Q: The target is a MoaB/Mog domain-containing protein from Eubacteriales.

Target sequence: MRAEIISVGTEILLGDIVNTNAQFLAKELAAIGIAVYNQTVVGDNEERMLKAFKNAFEKCDLIVTTEVRC

Starting nanobody, numbered sequentially: QVQLVESGGGLVQAGGSLRLSCAASGRTSGIYLIGWFRQAPGKEREFVAVVEVNTDRTDYAHSVKGRFTISRDNAKNTVYLQMNSLKPEDTAVYYCAVLQQVTPGIYLIYWGQGTQVTVSS

Backbone model:
Amino acid sequence: MRAEIISVGTEILLGDIVNTNAQFLAKELAAIGIAVYNQTVVGDNEERMLKAFKNAFEKCDLIVTTEVRC
Amino acid sequence: QVQLVESGGGLVQAGGSLRLSCAASGRTSGIYLIGWFRQAPGKEREFVAVVEVNTDRTDYAHSVKGRFTISRDNAKNTVYLQMNSLKPEDTAVYYCAVLQQVTPGIYLIYWGQGTQVTVSS
């Protein structure tokens, strides 16, 4: 099973904060034996988010997304 | 969690039309995206169409643009895929899928069981 984590947030994209939700999800998925093949960070822009989801749907069996807010 | 049931598949001649339905039940709140995908035998699952719930913005795979239309009936918690000018290469199992928020900041994808569409030449 292949998974991708998609993190949504301008602050993560610019490196202003640590992406703790993605860290947590990656550790939890690994603990149950699910390989995380990709992580993607995308700004809080609906067009870019939709493109990221479309791309991940084509490549993975599982997509876990998170939104980070200050 | 949300439960999804596709219907409306069947056998149709090339050039014909079908309308697929995806009925949502269970927890239907927190749905951000609704999409249609398809998988032909021996091929990878491919994207067909998507709608964003809050804006009704849509997008389509190039191979179906101009022929397929995604739409919603919010009163019935149902999403449709209108498929026109069908071709034999459209033959596949069609799945609906949703992106649903399960807790603040976390979204999961839920899939239906699929409905078979067969286009004969």

A: All structures and effects here are computational predictions, judged at the interface rather than measured.

Q: What do the binder mutations T55→K in CDR2 and L99→F in CDR3 do?

A: Predicted binding is reduced, so the starting design remains the incumbent. Binder T55 has no stable contact, while L99 rests against target F53. A phenylalanine ring might crowd that spot, but the variant cannot be placed reliably, leaving the cause open.

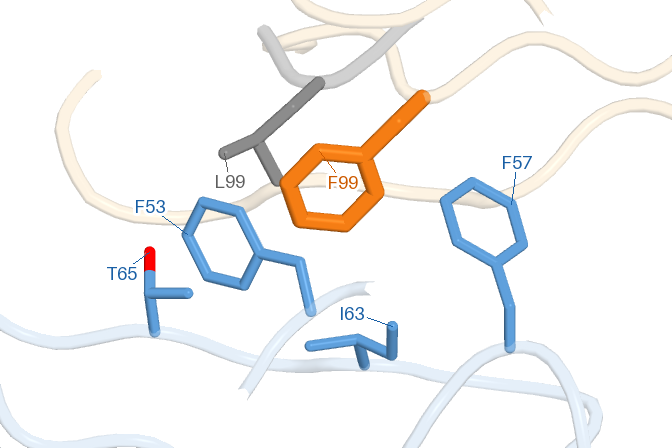
L99→F near target F53, F57, I63 and T65, with the old side chain gray, the new one orange and target residues blue. Throughout, dashed lines are the polar contacts of just the one model drawn; the discussion ignores those that don't recur across predictions.

Q: How about Y32→F, V50→I, D59→L and I106→P?

A: The predicted effect is negative. Binder Y32 and V50 have no consistent partners, D59 grazes target K54, and I106 grazes target T65. Removing an acid near a lysine may hurt, though there is no dependable model of the variant complex to check.

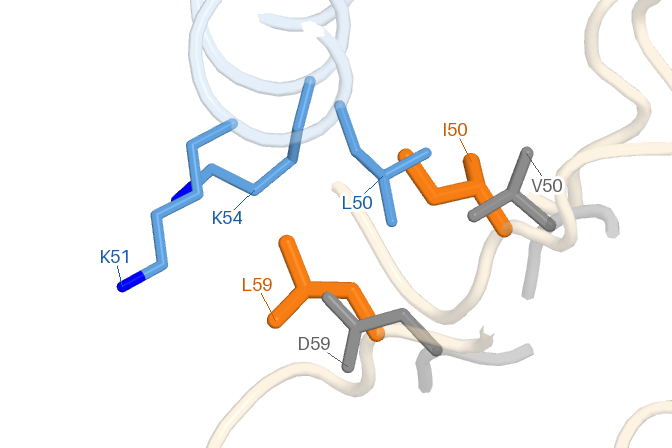
D59→L and V50→I beside target L50, K51 and K54.

Q: And E52→L, D56→G, L108→R and I109→P?

A: Together they are predicted to be neutral and are not kept. Previously unengaged, binder positions 52 and 108 now meet target E46 and L62 respectively, while 56 stays free. Proline at 109 retains target F57 and adds target D61. Binder T55 and R57 also reach target E46, yet the extra contacts bring no net gain.

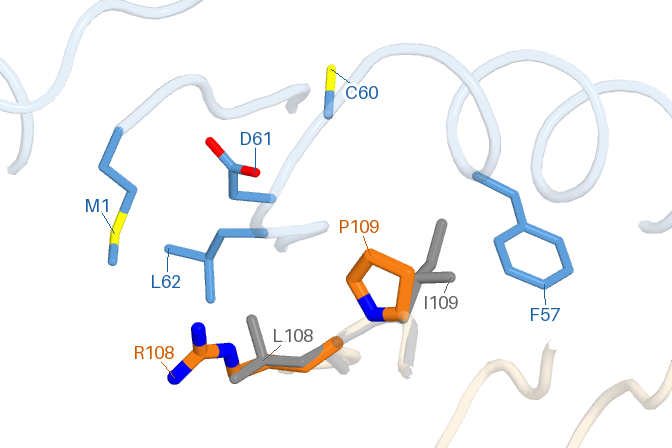
I109→P and L108→R near target F57, D61 and L62, with the old binder overlaid on the new pose.

Q: What comes of E52→S, T55→S, V102→I and L108→R?

A: This is a poorer predicted binder. None of the replaced residues holds a steady contact, and the variant's placement is uncertain, so contacts do not explain the decline.

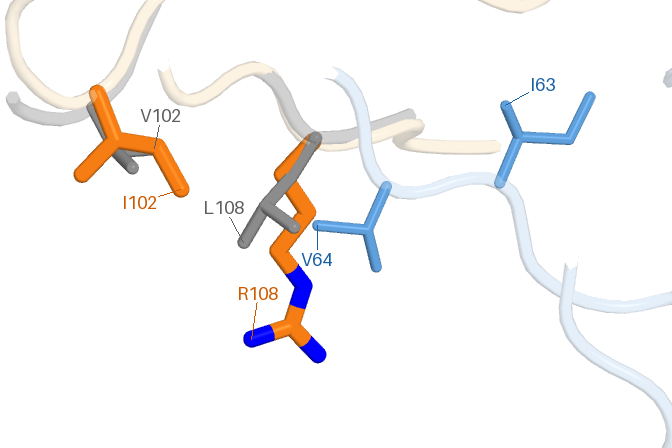
L108→R and V102→I with target I63 and V64, the variant superimposed on the earlier pose.

Q: What about L33→I, D59→E, G105→M and I109→L?

A: They are predicted to be deleterious, with no trustworthy binding arrangement. In the incumbent, L33 and I109 lie against target F53 and F57, while D59 and G105 skim target K54 and T65. Leucine and isoleucine branch differently, so even these swaps could disturb the fit against aromatic rings.

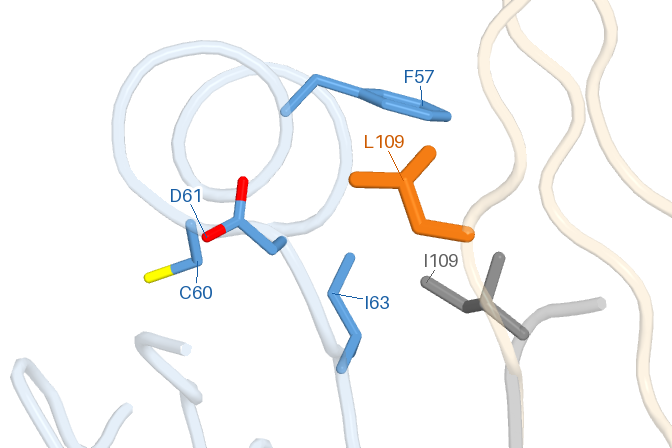
I109→L beside target F57, C60, D61 and I63.

Q: How do Y32→K and L33→T, both in CDR1, fare?

A: Predicted binding is reduced. Binder Y32 has no lasting contact, but L33 covers target F53, which a smaller, more polar threonine may do less well. The new contacts cannot be assigned with confidence.

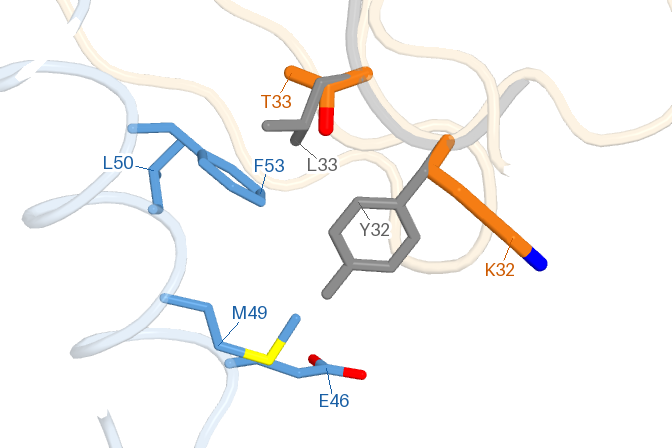
L33→T and Y32→K near target E46, M49, L50 and F53, the variant overlaid on the earlier pose.

Q: And Y32→R, E52→L, I106→V and Y107→I?

A: The set has a negative predicted effect and yields no reliable complex. Of the replaced residues, only Y107 sits firmly against the target, at T65, so losing its ring is a plausible but unisolated cause.

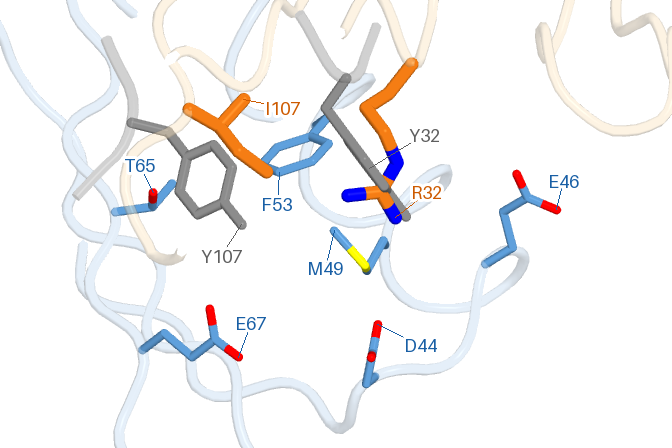
Y107→I and Y32→R with target E46, M49, F53, T65 and E67.

Q: What happens with T55→S, R57→K, D59→Y and L108→N?

A: The result is a poorer predicted binder. Binder R57 and D59 originally brush the oppositely charged target E47 and K54, while T55 and L108 are unengaged. Tyrosine removes one of those charge matches, but without a settled pose that explanation is tentative.

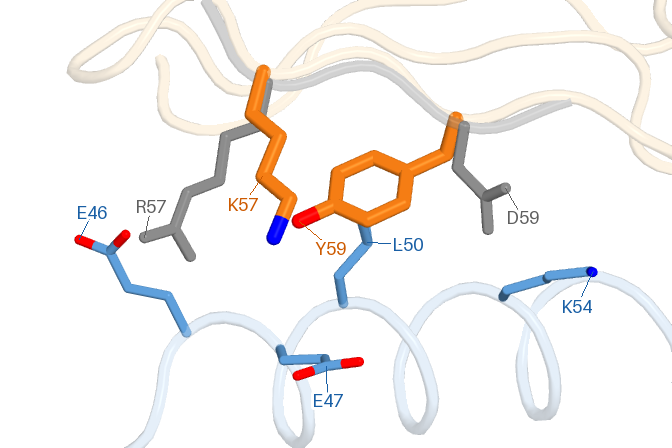
D59→Y and R57→K near target E46, E47, L50 and K54, the variant placed on the earlier pose.

Q: What of Y32→K, E52→F, I106→R and Y107→T?

A: This combination is predicted to be deleterious. It replaces binder Y107, which leans on target T65, and I106, which just reaches it, along with two uninvolved residues. Where the variant sits is unclear, so no single mutation can be blamed.

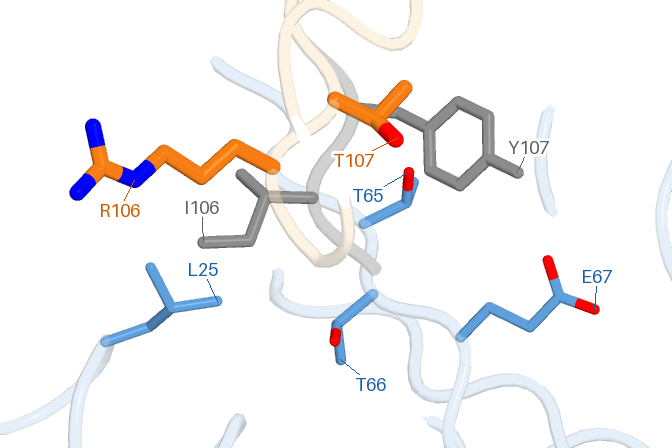
Y107→T and I106→R near target L25, T65, T66 and E67, the variant superimposed on the earlier pose.

Q: How do V50→N and Y107→Q compare with the incumbent?

A: Predicted binding is essentially unchanged, and the starting design stays. Binder position 50, formerly free, now touches target F57. Position 107 trades packing against target T65 for a backbone hydrogen bond with target I63, so gains and losses may cancel.

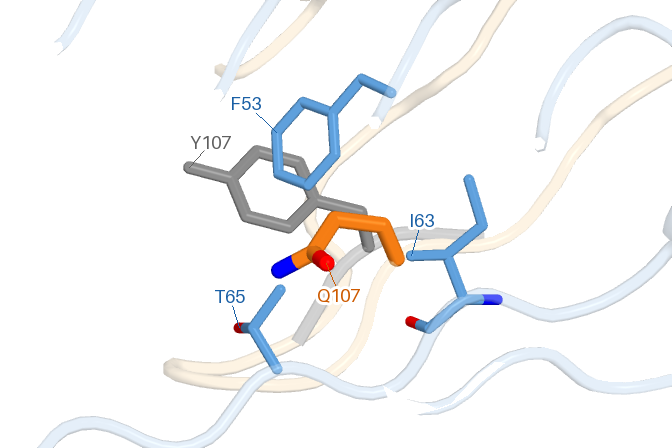
Y107→Q with target F53, I63 and T65, the old binder overlaid on the new pose.

Q: What do V102→I and I109→S in CDR3 do?

A: Predicted binding is greatly improved, and this becomes the incumbent. Binder position 102 has no stable contact before or after. Serine at 109 keeps the contact with target F57, pairs backbone to backbone with target I63, and hydrogen-bonds to that backbone through its hydroxyl too. Binder R45 and F47 gain hydrogen bonds to target F57 and E58, and binder L99 reaches target T65.

A small polar residue probably lets CDR3 settle along the target's strand, although the two mutations are not tested separately.

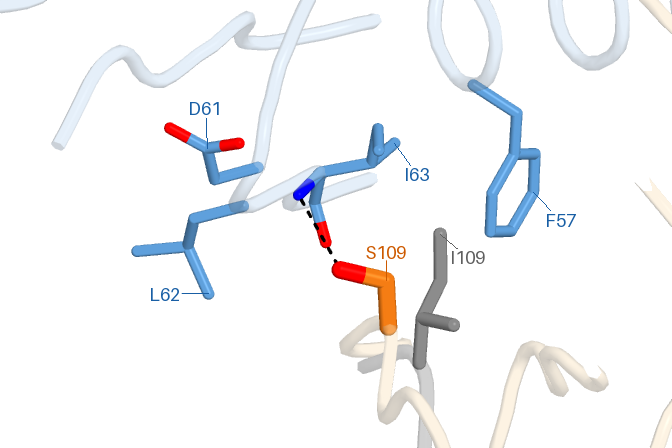
I109→S beside target F57, D61, L62 and I63.

Q: On that background, what about E52→L, T55→S, L99→E and Q101→E?

A: They are predicted to be beneficial, and all four carry forward. Binder E52 sits near the like-charged target E46; leucine removes that likely repulsion and nestles against target E46 and L50. Binder S55 gains a hydrogen bond to target E46. Glutamate at 99 still lies along target F53 and F57, but now hydrogen-bonds to target T65 instead of simply touching it. Position 101 remains unengaged.

Elsewhere, binder Y32 gains target M49 and binder R57 gains target E47 and L50, while binder L33 loses target L50. The credit belongs to the set.

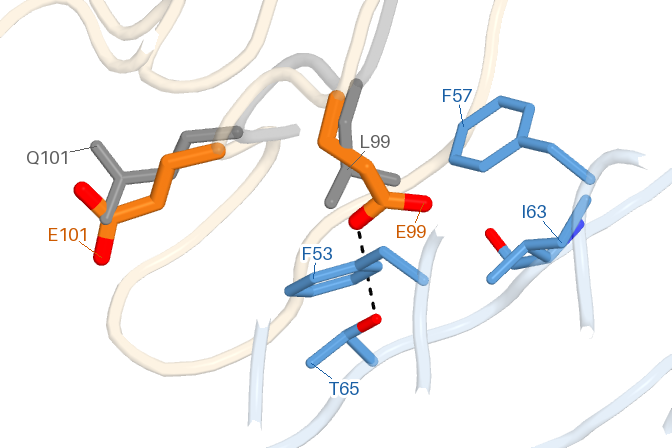
L99→E and Q101→E with target F53, F57, I63 and T65.

Q: And L52→H, D59→R, P104→L and Y107→L?

A: The predicted effect is strongly negative, with no credible pose. All four positions engage the target in the incumbent: L52 meets target E46 and L50, D59 forms a salt bridge with target K54, the P104 backbone bonds to target R69, and Y107 lies over target T65 and E67. Arginine at 59 would face another positive charge, one of several possible causes.

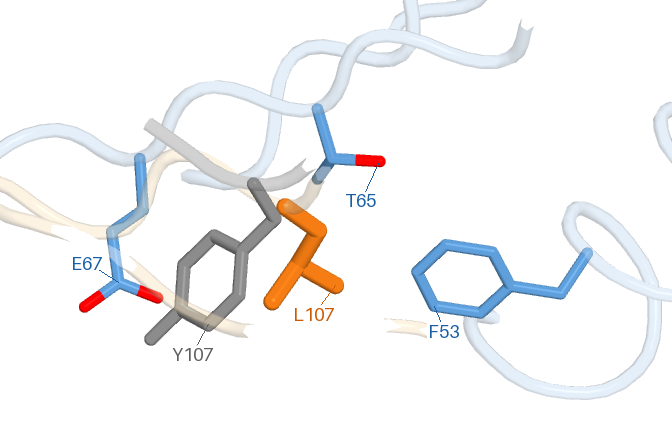
Y107→L near target F53, T65 and E67, the variant overlaid on the earlier pose.

Q: How does the round with L52→K, D59→W, E99→I and L108→M go?

A: Predicted binding is sharply reduced. Binder K52 gains a salt bridge to target E46 but loses target L50. Binder W59 covers target E46 and L50, giving up the bridge to target K54. Binder I99 exchanges the hydrogen bond to target T65 for contact with target I63, and binder M108 adds target L62. Binder S55 also loses its bond to target E46. Added hydrophobic packing apparently cannot replace these polar links.

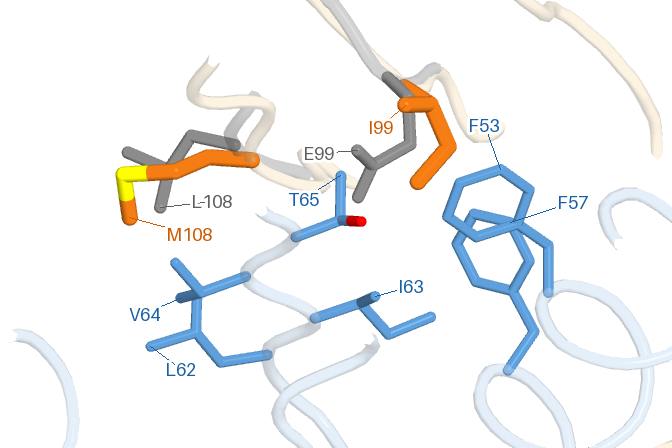
E99→I and L108→M among target F53, F57, L62, I63, V64 and T65.

Q: What about E99→L with L108→A?

A: The pair makes a poorer predicted binder. Leucine at 99 keeps target F53 and F57 but cannot hydrogen-bond to target T65 through its side chain. Alanine at 108 loses target V64 and only grazes target I63. Binder L52 and R57 also slip off target L50. Either mutation could be responsible.

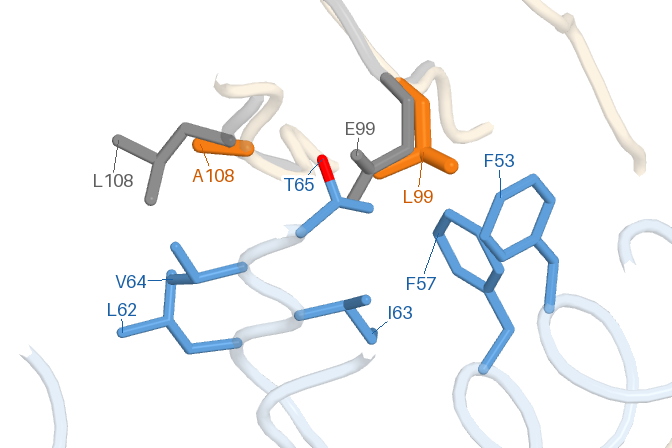
E99→L and L108→A with target F53, F57, I63, V64 and T65.

Q: What follows from Y32→D, G105→D, I106→L and Y107→F?

A: They are predicted to be neutral, so the incumbent stands. Binder D32 loses target M49 and F53, and some CDR2 packing disappears, while binder L106 gains target L25. Binder D105 preserves the backbone bonds to target T66 and E67 despite the latter's like charge. Phenylalanine at 107 keeps tyrosine's contacts, suggesting the hydroxyl is dispensable.

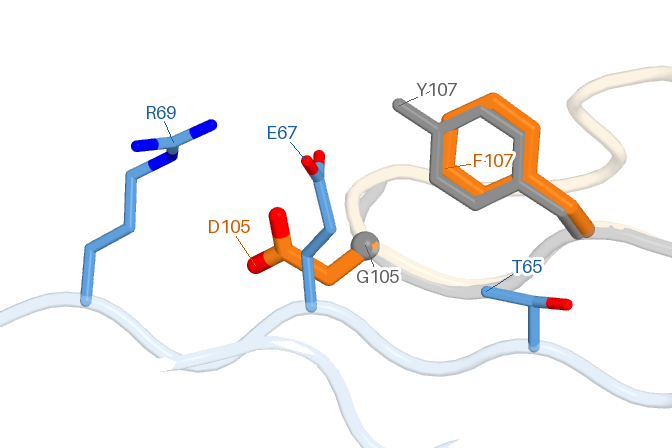
Y107→F and G105→D near target T65, E67 and R69.

Q: And G105→I, Y107→S, L108→F and S109→M?

A: This is a far poorer predicted binder. Backbone pairing survives, and position 108 still meets target V64. However, binder S107 loses the ring's packing against target T65 and E67. Binder M109 touches more of the target but lacks serine's side-chain bond to target I63, and binder W111 loses its bond to target D61. Backbone pairing alone seems insufficient.

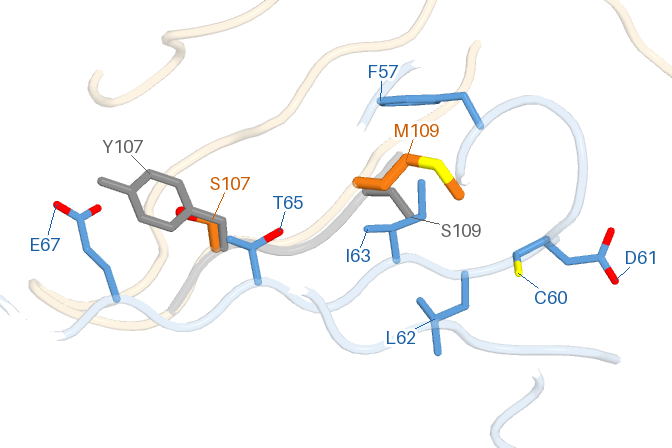
S109→M and Y107→S with target F57, D61, L62, I63, T65 and E67.

Q: How about Y32→W, A97→M, G105→H and Y107→K?

A: Their predicted effect is negative. Binder W32 keeps target F53 but loses target M49. Position 97 still touches target F57, while binder E99 no longer does, perhaps displaced by methionine. Binder H105 adds target R69, and binder K107 swaps ring packing for a salt bridge with target E67, apparently without making up the losses.

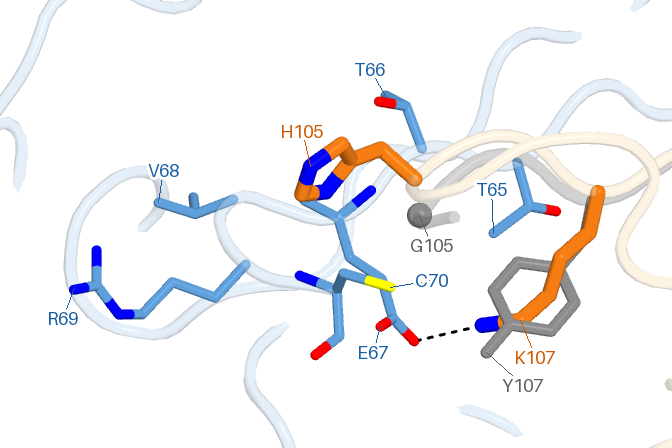
G105→H and Y107→K beside target T65, T66, E67 and R69.

Q: What do S55→T and L108→R do?

A: They are predicted to be strongly deleterious. Threonine at 55 retains the hydrogen bond to target E46, which points suspicion at arginine 108: it leaves target V64 and only skims target M1 and D61. Despite some new contacts elsewhere, binder R45 loses its salt bridge to target D61. L108→R also appears in an earlier neutral set, so any cost may depend on its surroundings.

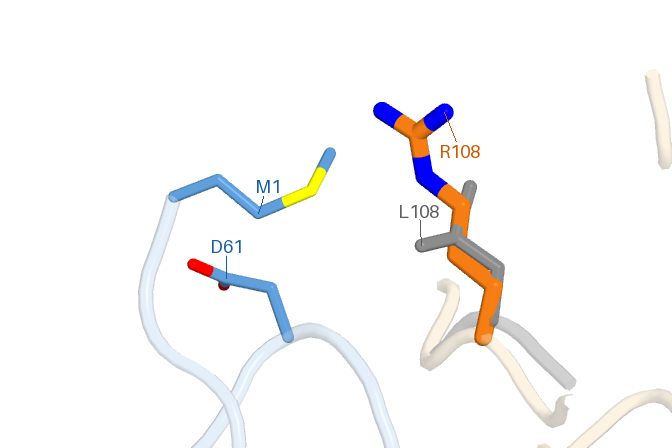
L108→R near target M1 and D61, the old binder superimposed on the new pose.

Q: Which design is best overall?

A: The incumbent carrying E52→L, T55→S, L99→E, Q101→E, V102→I and I109→S. It is a far better predicted binder than the start, with moderate confidence in its modelled interface.

Its sequence: QVQLVESGGGLVQAGGSLRLSCAASGRTSGIYLIGWFRQAPGKEREFVAVVLVNSDRTDYAHSVKGRFTISRDNAKNTVYLQMNSLKPEDTAVYYCAVEQEITPGIYLSYWGQGTQVTVSS

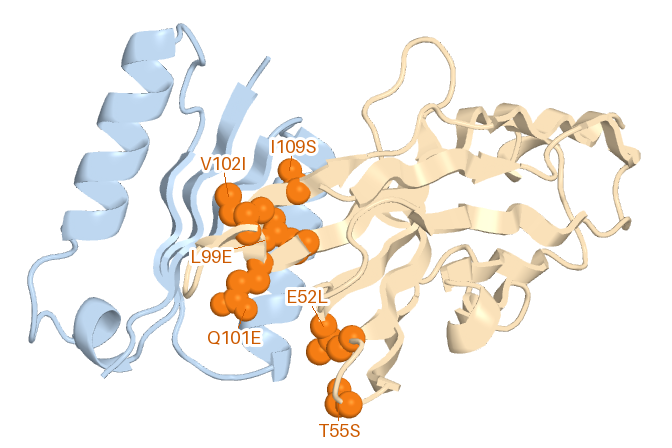
The whole final complex, with the target pale blue, the binder pale orange and side chains that differ from the start as orange spheres.

Q: What does this target want from a binder?

A: The predictions favor a CDR3 that pairs with the target strand from I63 to E67 through binder backbone positions 105, 107 and 109. The preferred side chains appear to be a small hydrogen-bonding serine at 109, an aromatic ring at 107, and a hydrophobic residue such as leucine at 108 against target V64.

On the target helix, F53 and F57 are covered by binder Y32, L33, F37, A97, E99 and W111, with E99 also bonding to target T65. In CDR2, the models favor leucine at 52, a hydroxyl at 55, and complementary charges: binder R57 with target E46, and binder D59 with target K54. Framework R45 likewise pairs with target D61.

They argue against losing the ring at 107, putting alanine or arginine at 108 or methionine at 109, and trading polar links for bulk. Because every round combines mutations, these single-position preferences remain inferences.